# Nanobody Substitutions on a Cupin Surface, One Position at a Time

The surface in question is a patch of a Cupin domain protein from Jeotgalicoccus, made of neighbouring β-strands and the loops beside them. The binder is a nanobody, which meets this patch with its three variable loops, CDR1, CDR2 and CDR3. The target sequence, which may be one domain of a longer protein, is:

Target: MIINPEETIELKNRFDGKGSIFSTSYIKEDDFEGIRKVLEIELEPHASIGYHQHIDEGEIYHIIEGKGEFQDSDGTFKPVSKGDCCVITKGQSHGLVNTEDKPLKIVAIIF

The nanobody at the outset is:

Starting binder: EVQLVESGGGLVQAGGSLRLSCAASGSNFIFLLMRWYRQAPGKQRELVASITVSGRIDYVDSVKGRFTISRDNAENTLYLQMNSLKPEDTAVYYCWDLYLGQGVGDYWGQGTQVTVSS

Structure prediction before any mutation:
């Protein structure tokens, strides 16, 4: 089965972050057991997904293009680049900052 | 409100050294990305060096091996050590900071003048 993306949407100041991100949904809630969402997200230069908590779910950010700073579950910032996979689990928080003058692209998986 | 104050500029002969400082006054936030920019007369402002909160450093090619960016998180101070200065390094040098909080845009101080004589 090949899944077509939904229309890309712009999200401004996501979770009290800075600037715009562009989100494209591939898998939504209730499509599959064990996977809640699969998204492709592009962060504009210097944009961010603000630090926020996931209550009953985990989330993966897989960096597919660019560089940035991942705010991990302990609140600390860690450098990330293409190929890095960032994971938080139930009850943890995370955030992501694009520190570059180029777009930062990720695949986000919520489980 | 964040205020960035640059200092340490001056007149120096080619081959000399200067150390620039950028102090953040009235600030109590985490500096996620700090940069030095410079602007020569009649030219656009250009990036010189950057440092992230995790310590990742980047330089423009023309200053690599000569300039060193560093930060002191305890003193909220950014530094630029400039060695082997050339006349083409003559510019006003500006500190810049990426702030994630509301209402903080581009903060550009008055800058500090660096003049390198041949």
């Amino acid at each position: 089965m090949i899944i077509n993306p939904e229309e890309t949407i712009e999200l401004k100041n996501r979770f009290d972050g800075k600037g715009s991100i562009f989100s494209t949904s591939y898998i939504k809630e209730d499509d599959f057991e064990g996977i809640r969402k699969v998204l492709e997200i592009e962060l504009e230069p210097h944009a961010s997904i603000g630090y926020h908590q996931h209550i009953d779910e985990g989330e993966i950010y897989h960096i597919i293009e660019g560089k940035g700073e991942f705010q991990d579950s302990d609140g600390t910032f860690k450098p990330v680049s293409k190929g890095d996979c960032c994971v938080i689990t139930k009850g943890q928080s995370h955030g992501l900052v694009n520190t570059e003058d180029k777009p930062l692209k990720i695949v986000a998986i919520i489980f | 409100e964040v205020q960035l104050v640059e200092s340490g500029g001056g007149l120096v002969q080619a081959g000399g050294s200067l150390r620039l400082s950028c102090a953040a006054s009235g600030s109590n936030f985490i500096f996620l990305l700090m940069r030095w920019y410079r602007q020569a007369p009649g030219k656009q402002r250009e990036l010189v060096a950057s440092i992230t909160v995790s310590g990742r450093i980047d330089y423009v090619d023309s200053v690599k091996g000569r300039f060193t960016i560093s930060r002191d998180n305890a003193e909220n101070t950014l530094y630029l050590q400039m060695n082997s200065l050339k006349p083409e390094d003559t510019a006003v040098y500006y500190c810049w900071d990426l702030y994630l909080g509301q209402g903080v845009g581009d903060y550009w101080g008055q800058g500090t003048q660096v003049t390198v004589s041949s």

Residues are numbered sequentially along each chain as shown, not by an antibody scheme. All structures and outcomes here are computed; nobody has measured these changes in binding.

On the target, the strands offer His46, Lys67, Glu69, Phe77 and Pro79, while the loops offer Lys18, Thr99, Glu100 and Asp101. In the starting model, the binder's CDR1 places Leu32 on Phe77, Leu33 on Thr99, and Arg35 in a salt bridge with Asp101. CDR2 brings Thr52, Val53 and Ser54 to Glu69, and Arg56 to Lys67, Thr99 and Glu100. CDR3 sets Trp96 on His46 and Leu98 between Lys18 and His46. Each trial below alters the parent sequence, meaning the best binder so far, and a substitution is carried forward only if it is predicted to improve binding.

1. How would S54R change the binder's engagement with the target? The parent's Ser54, in CDR2, hydrogen-bonds to the target's Glu69 and rests against Pro79. The substitution is predicted to weaken engagement greatly, so Ser54 stays. The variant has no reliable modelled placement, and so no new contacts to read. Arginine's charge might suit Glu69, but its bulk is probably too much for a spot that holds a small serine.

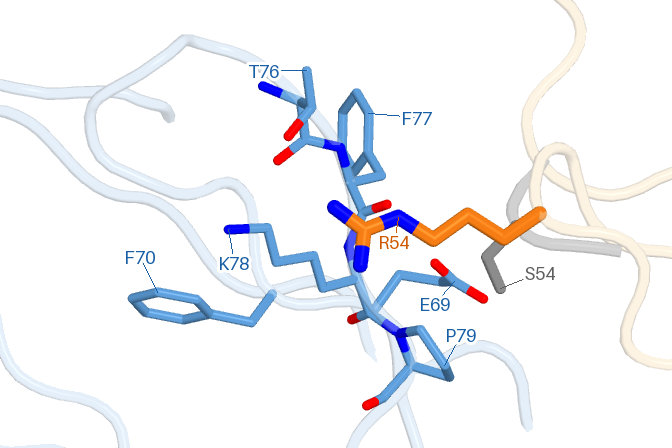
S54R laid onto the earlier design's pose, with the old side chain in gray, the new one in orange, and target residues including Glu69, Phe77 and Pro79 in blue. Only one of the repeated predictions is pictured each time, with dashes for its possible hydrogen bonds; a bond that most other predictions lack is treated as absent in the text.

2. What is the expected affinity change for the L98G variant? Leu98, in the binder's CDR3, lies against the target's Lys18 and His46. A large decrease is predicted, and the parent sequence is kept. The model does not settle on a dependable position for the variant. Glycine has no side chain, so the likely cost is the loss of everything leucine's side chain covered.

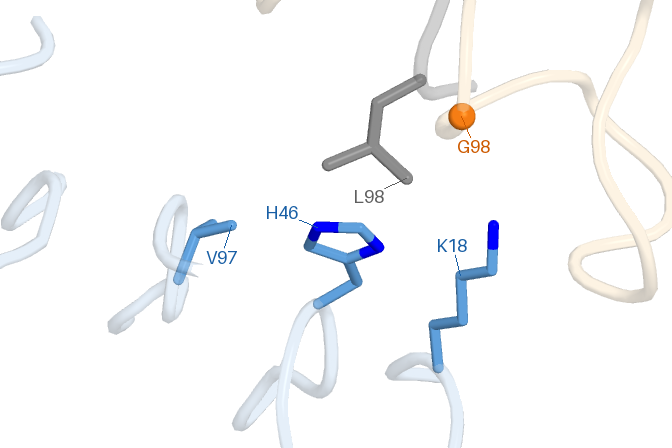
L98G laid onto the earlier design's pose, near the target's Lys18, His46 and Val97.

3. Is it true, as my colleague thinks, that the V53S variant binds the target more poorly than the parent sequence? Val53, in CDR2, sits on the target's Glu69 and Phe77. Yes, your colleague is right as far as the prediction goes: binding is much poorer, and valine remains. No trustworthy pose emerges for the variant. Serine is smaller and more polar, so it probably makes a poorer partner for the aromatic Phe77.

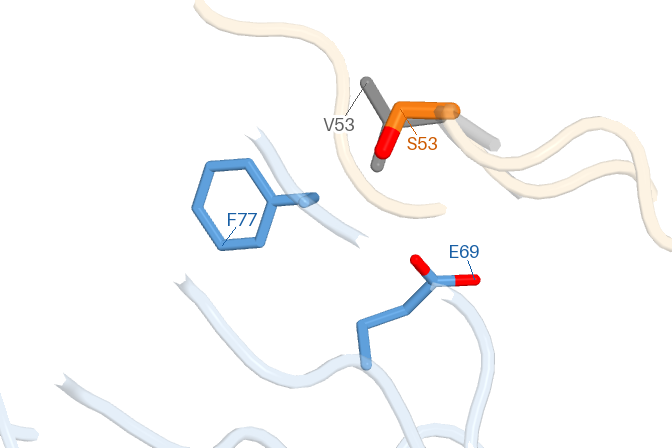
V53S laid onto the earlier design's pose, beside the target's Glu69 and Phe77.

4. Claim: the L33Q variant and the parent sequence bind the target about equally. True or false? Leu33, in CDR1, packs against the target's Thr99. False, by prediction; the variant binds far worse and is dropped. Its placement is too uncertain to say what Gln33 touches. Glutamine is similar in size to leucine but polar, which suggests that the position favors a greasy side chain.

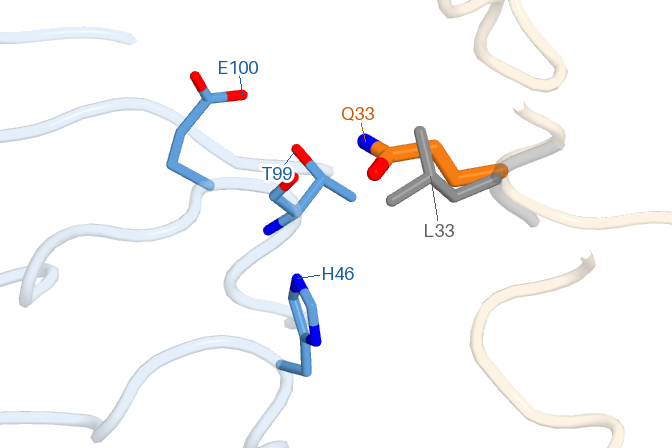
L33Q laid onto the earlier design's pose, with the target's His46, Thr99 and Glu100.

5. How would T52E change the binder's engagement with the target? Thr52, in CDR2, hydrogen-bonds to the target's Glu69 and also touches Thr99. Engagement is predicted to weaken severely, and threonine stays. The variant gives no firm pose. The new side chain is negatively charged, as is Glu69, so repulsion is a plausible reason.

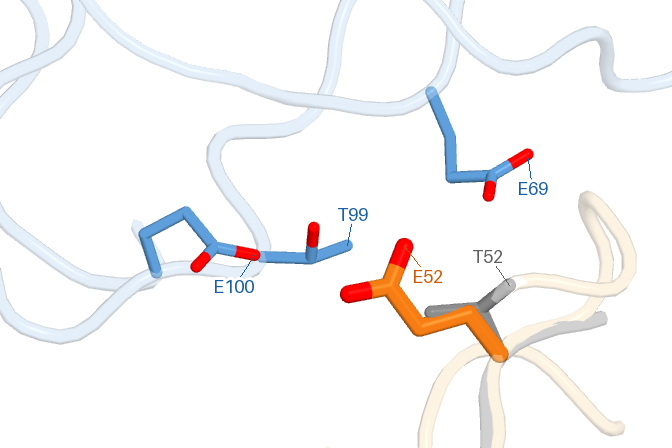
T52E laid onto the earlier design's pose, near the target's Glu69, Thr99 and Glu100.

6. What is the expected affinity change for the Q102K variant? Gln102 belongs to CDR3 but makes no steady contact with the target. An increase is predicted, and Lys102 joins the parent sequence. The lysine makes no steady contact either. Elsewhere, the binder's Arg35 gains a hydrogen bond to the backbone of the target's Thr99, but the contacts do not show how a change at position 102 would bring that about.

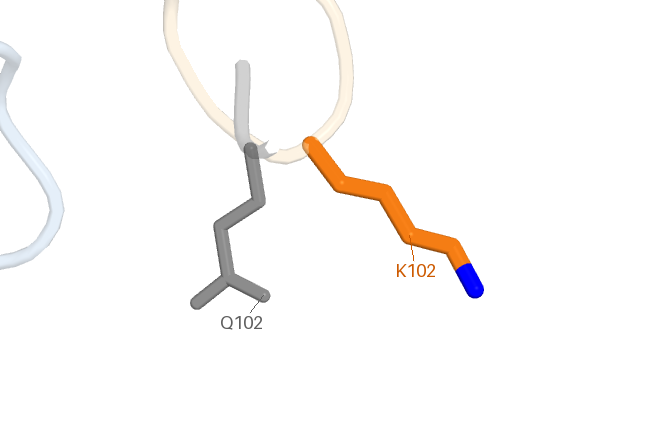
Q102K, with the old binder laid onto the new pose and no target residue close enough to be drawn.

7. Is it true, as my colleague thinks, that the T52H variant binds the target more poorly than the parent sequence? This is Thr52 again, with its hydrogen bond to the target's Glu69 and its contact with Thr99. Yes, the prediction sides with your colleague, and by a wide margin; threonine is retained. Once more the modelled position is unreliable. Histidine can be polar and lacks glutamate's negative charge, so its greater size may be what the site resists.

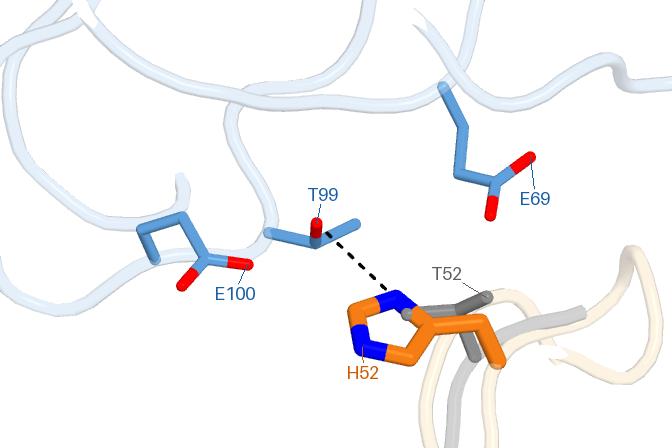
T52H near the target's Glu69, Thr99 and Glu100.

8. Claim: the Y99V variant and the parent sequence bind the target about equally. True or false? Tyr99 lies in CDR3 without a steady target contact. False; the variant is predicted to bind better, and Val99 is carried forward alongside Lys102. Valine does not touch the target steadily either, so the contacts leave this gain unexplained.

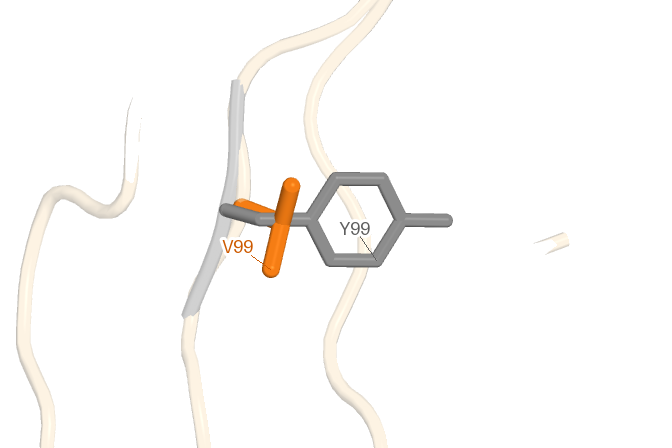
Y99V, with no target residue close enough to be drawn.

9. How would L33V change the binder's engagement with the target? Leu33 still packs against the target's Thr99 in the current parent. The substitution is predicted to weaken engagement greatly, so leucine stays. Val33 keeps the Thr99 contact, and the binder's Leu98 even picks up one with the target's His46. The contact list therefore does not account for so large a loss, though valine's shorter side chain may fill the space less well.

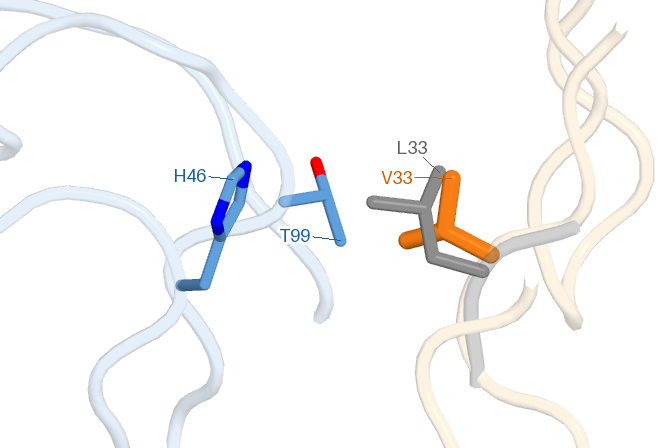
L33V beside the target's His46 and Thr99.

10. What is the expected affinity change for the R56L variant? Arg56, in CDR2, lies along the target's Lys67, and in the starting model it also forms a salt bridge with Glu100. A large decrease is predicted, and arginine is kept. Leu56 moves to Pro79, while the binder's Leu98 and Leu100 gain contacts with His46 and Phe77. Asp58 is also no longer close to the like-charged Glu100. These apparent benefits do not rescue the variant, perhaps because leucine cannot supply arginine's positive charge.

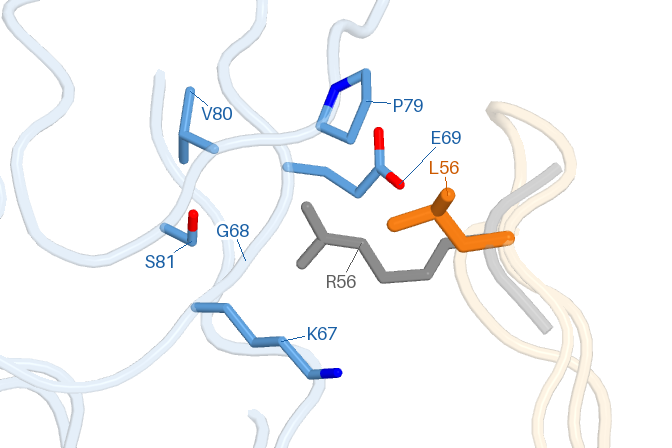
R56L near target residues including Lys67, Glu69 and Pro79.

11. Is it true, as my colleague thinks, that the S54V variant binds the target more poorly than the parent sequence? Ser54 holds its hydrogen bond to the target's Glu69 and its contact with Pro79. Yes, much more poorly, according to the prediction, and serine remains. There is no confident placement to inspect. Valine's side chain cannot form hydrogen bonds, so the link to Glu69 is probably lost.

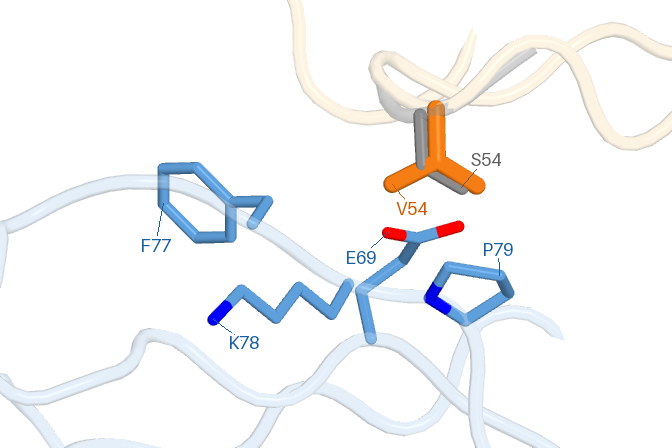
S54V laid onto the earlier design's pose, with the target's Glu69, Phe77, Lys78 and Pro79.

12. Claim: the R56Y variant and the parent sequence bind the target about equally. True or false? Arg56 is again the residue replaced, from its place along the target's Lys67. False; the variant is predicted to bind worse, though the drop is smaller than for R56L. Arginine stays. Tyr56 forms a hydrogen bond with Lys67, but it lacks the positive charge, which may matter with Glu100 nearby.

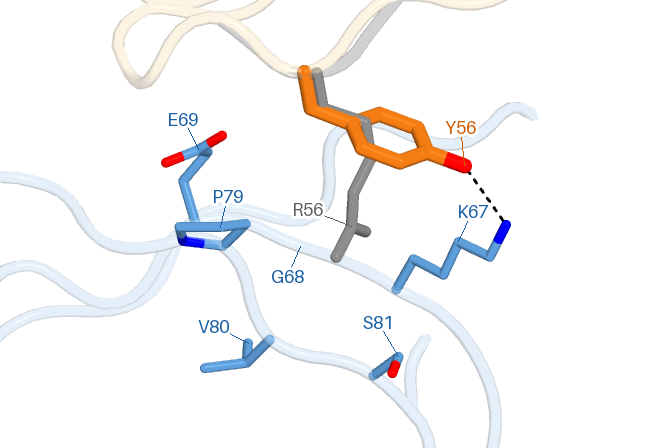
R56Y near target residues including Lys67, Glu69 and Pro79.

13. How would D106F change the binder's engagement with the target? Asp106, near the end of CDR3, makes only light contact with the target's Lys18. Engagement is predicted to weaken greatly, and aspartate stays. The variant's pose cannot be relied on. Phenylalanine removes a negative charge near a positively charged lysine, a likely part of the cost.

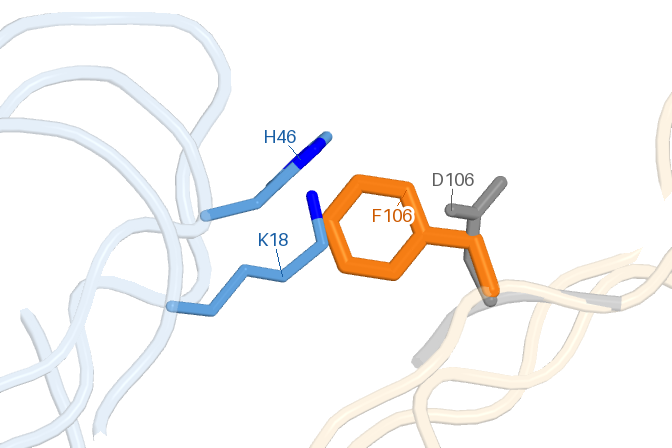
D106F laid onto the earlier design's pose, near the target's Lys18 and His46.

14. What is the expected affinity change for the S54T variant? Ser54 is the residue that hydrogen-bonds to the target's Glu69 and touches Pro79. A decrease is predicted, plain but not as large as for arginine or valine here, so serine is kept. Thr54 retains the hydrogen bond and adds contacts with Phe77 and Lys78. Elsewhere, Arg35 loses its hydrogen bond to the backbone of Thr99, Thr52 loses its packing on Glu69, and Arg56 comes close to the like-charged Lys67. The slightly larger side chain may gain locally while disturbing its neighbours.

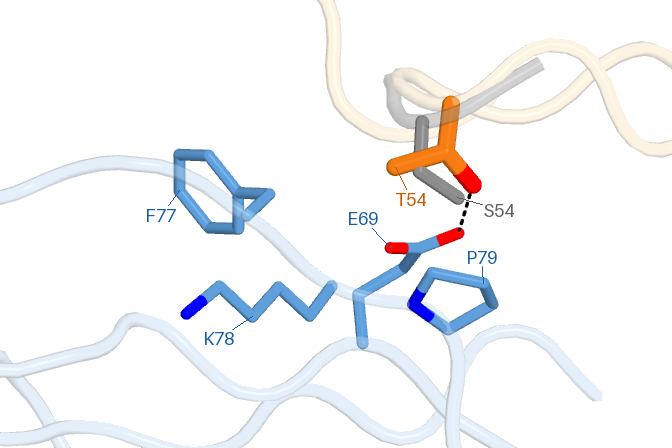
S54T near the target's Glu69, Phe77, Lys78 and Pro79.

15. Is it true, as my colleague thinks, that the M34R variant binds the target more poorly than the parent sequence? Met34 is in CDR1 but has no steady contact with the target. No, it is predicted to bind more strongly, and Arg34 joins Val99 and Lys102 in the parent sequence. The arginine makes no steady target contact, so the reason for the gain is not visible at the interface.

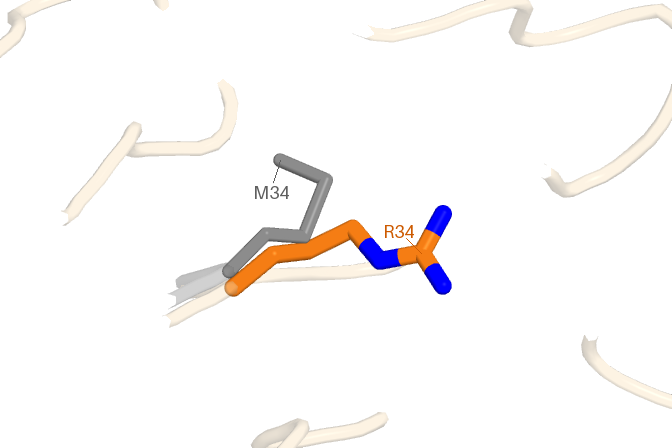
M34R, with no target residue close enough to be drawn.

16. Claim: the L98G variant and the parent sequence bind the target about equally. True or false? This substitution was tried before, but the parent has since changed, and Leu98 now packs against the target's Lys18 alone. False; the variant is again predicted to bind far worse, and leucine stays. No dependable pose is found. The likely reason is unchanged: glycine leaves nothing to cover Lys18.

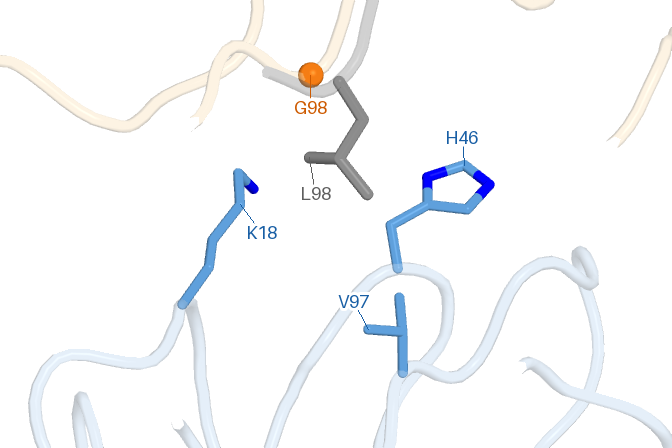
L98G laid onto the later parent's pose, near the target's Lys18, His46 and Val97.

17. How would L32Y change the binder's engagement with the target? Leu32, in CDR1, packs on the target's Phe77 and Val97. Engagement is predicted to weaken greatly, and leucine is kept. Tyr32 still touches both residues, but the whole pose shifts. Arg35 loses a hydrogen bond to His46, Ser54 leaves Pro79, and Asp58 moves away from Glu100. Tyrosine's extra size may force the shift.

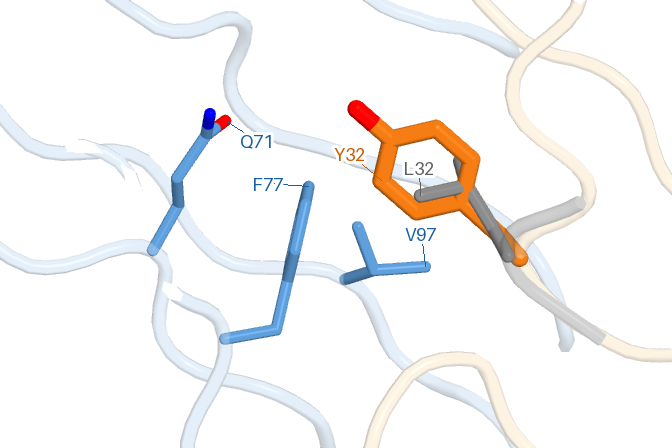
L32Y near the target's Gln71, Phe77 and Val97.

The best binder overall is the parent sequence with M34R, Y99V and Q102K, predicted to bind far better than the starting one:

Final binder: EVQLVESGGGLVQAGGSLRLSCAASGSNFIFLLRRWYRQAPGKQRELVASITVSGRIDYVDSVKGRFTISRDNAENTLYLQMNSLKPEDTAVYYCWDLVLGKGVGDYWGQGTQVTVSS

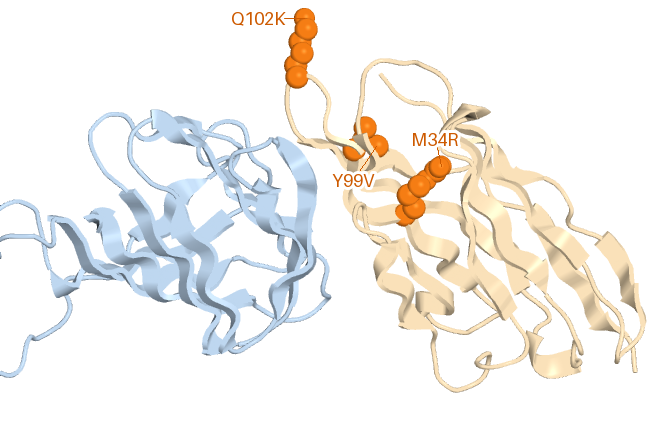
The whole final complex, with the target in pale blue, the binder in pale orange, and the side chains that differ from the start as orange spheres.

What does this target want from a binder? The predictions, whose final interface is only moderately confident, favor greasy side chains of the right size over Phe77, Val97 and Thr99: leucine at 32 and 33, and valine at 53. Leucine at 98 covers Lys18, and glycine fails there in both backgrounds. Facing Glu69, they favor small side chains that can hydrogen-bond, threonine at 52 and serine at 54; larger replacements lose at both positions, and so does the extra negative charge tried at 52. Arginine at 56 suits the stretch between Lys67 and Glu100, and aspartate at 106 pairs with Lys18. Arg35 and Trp96 also make contacts in the final model, but neither was varied, so their importance is untested.

The three predicted gains all come from positions without steady target contact, and their cause remains open. The predictions therefore favor leaving the contacting residues largely alone, avoiding added bulk near Glu69 and lost charge near Glu100 and Lys18, and looking for improvement at positions just outside the interface.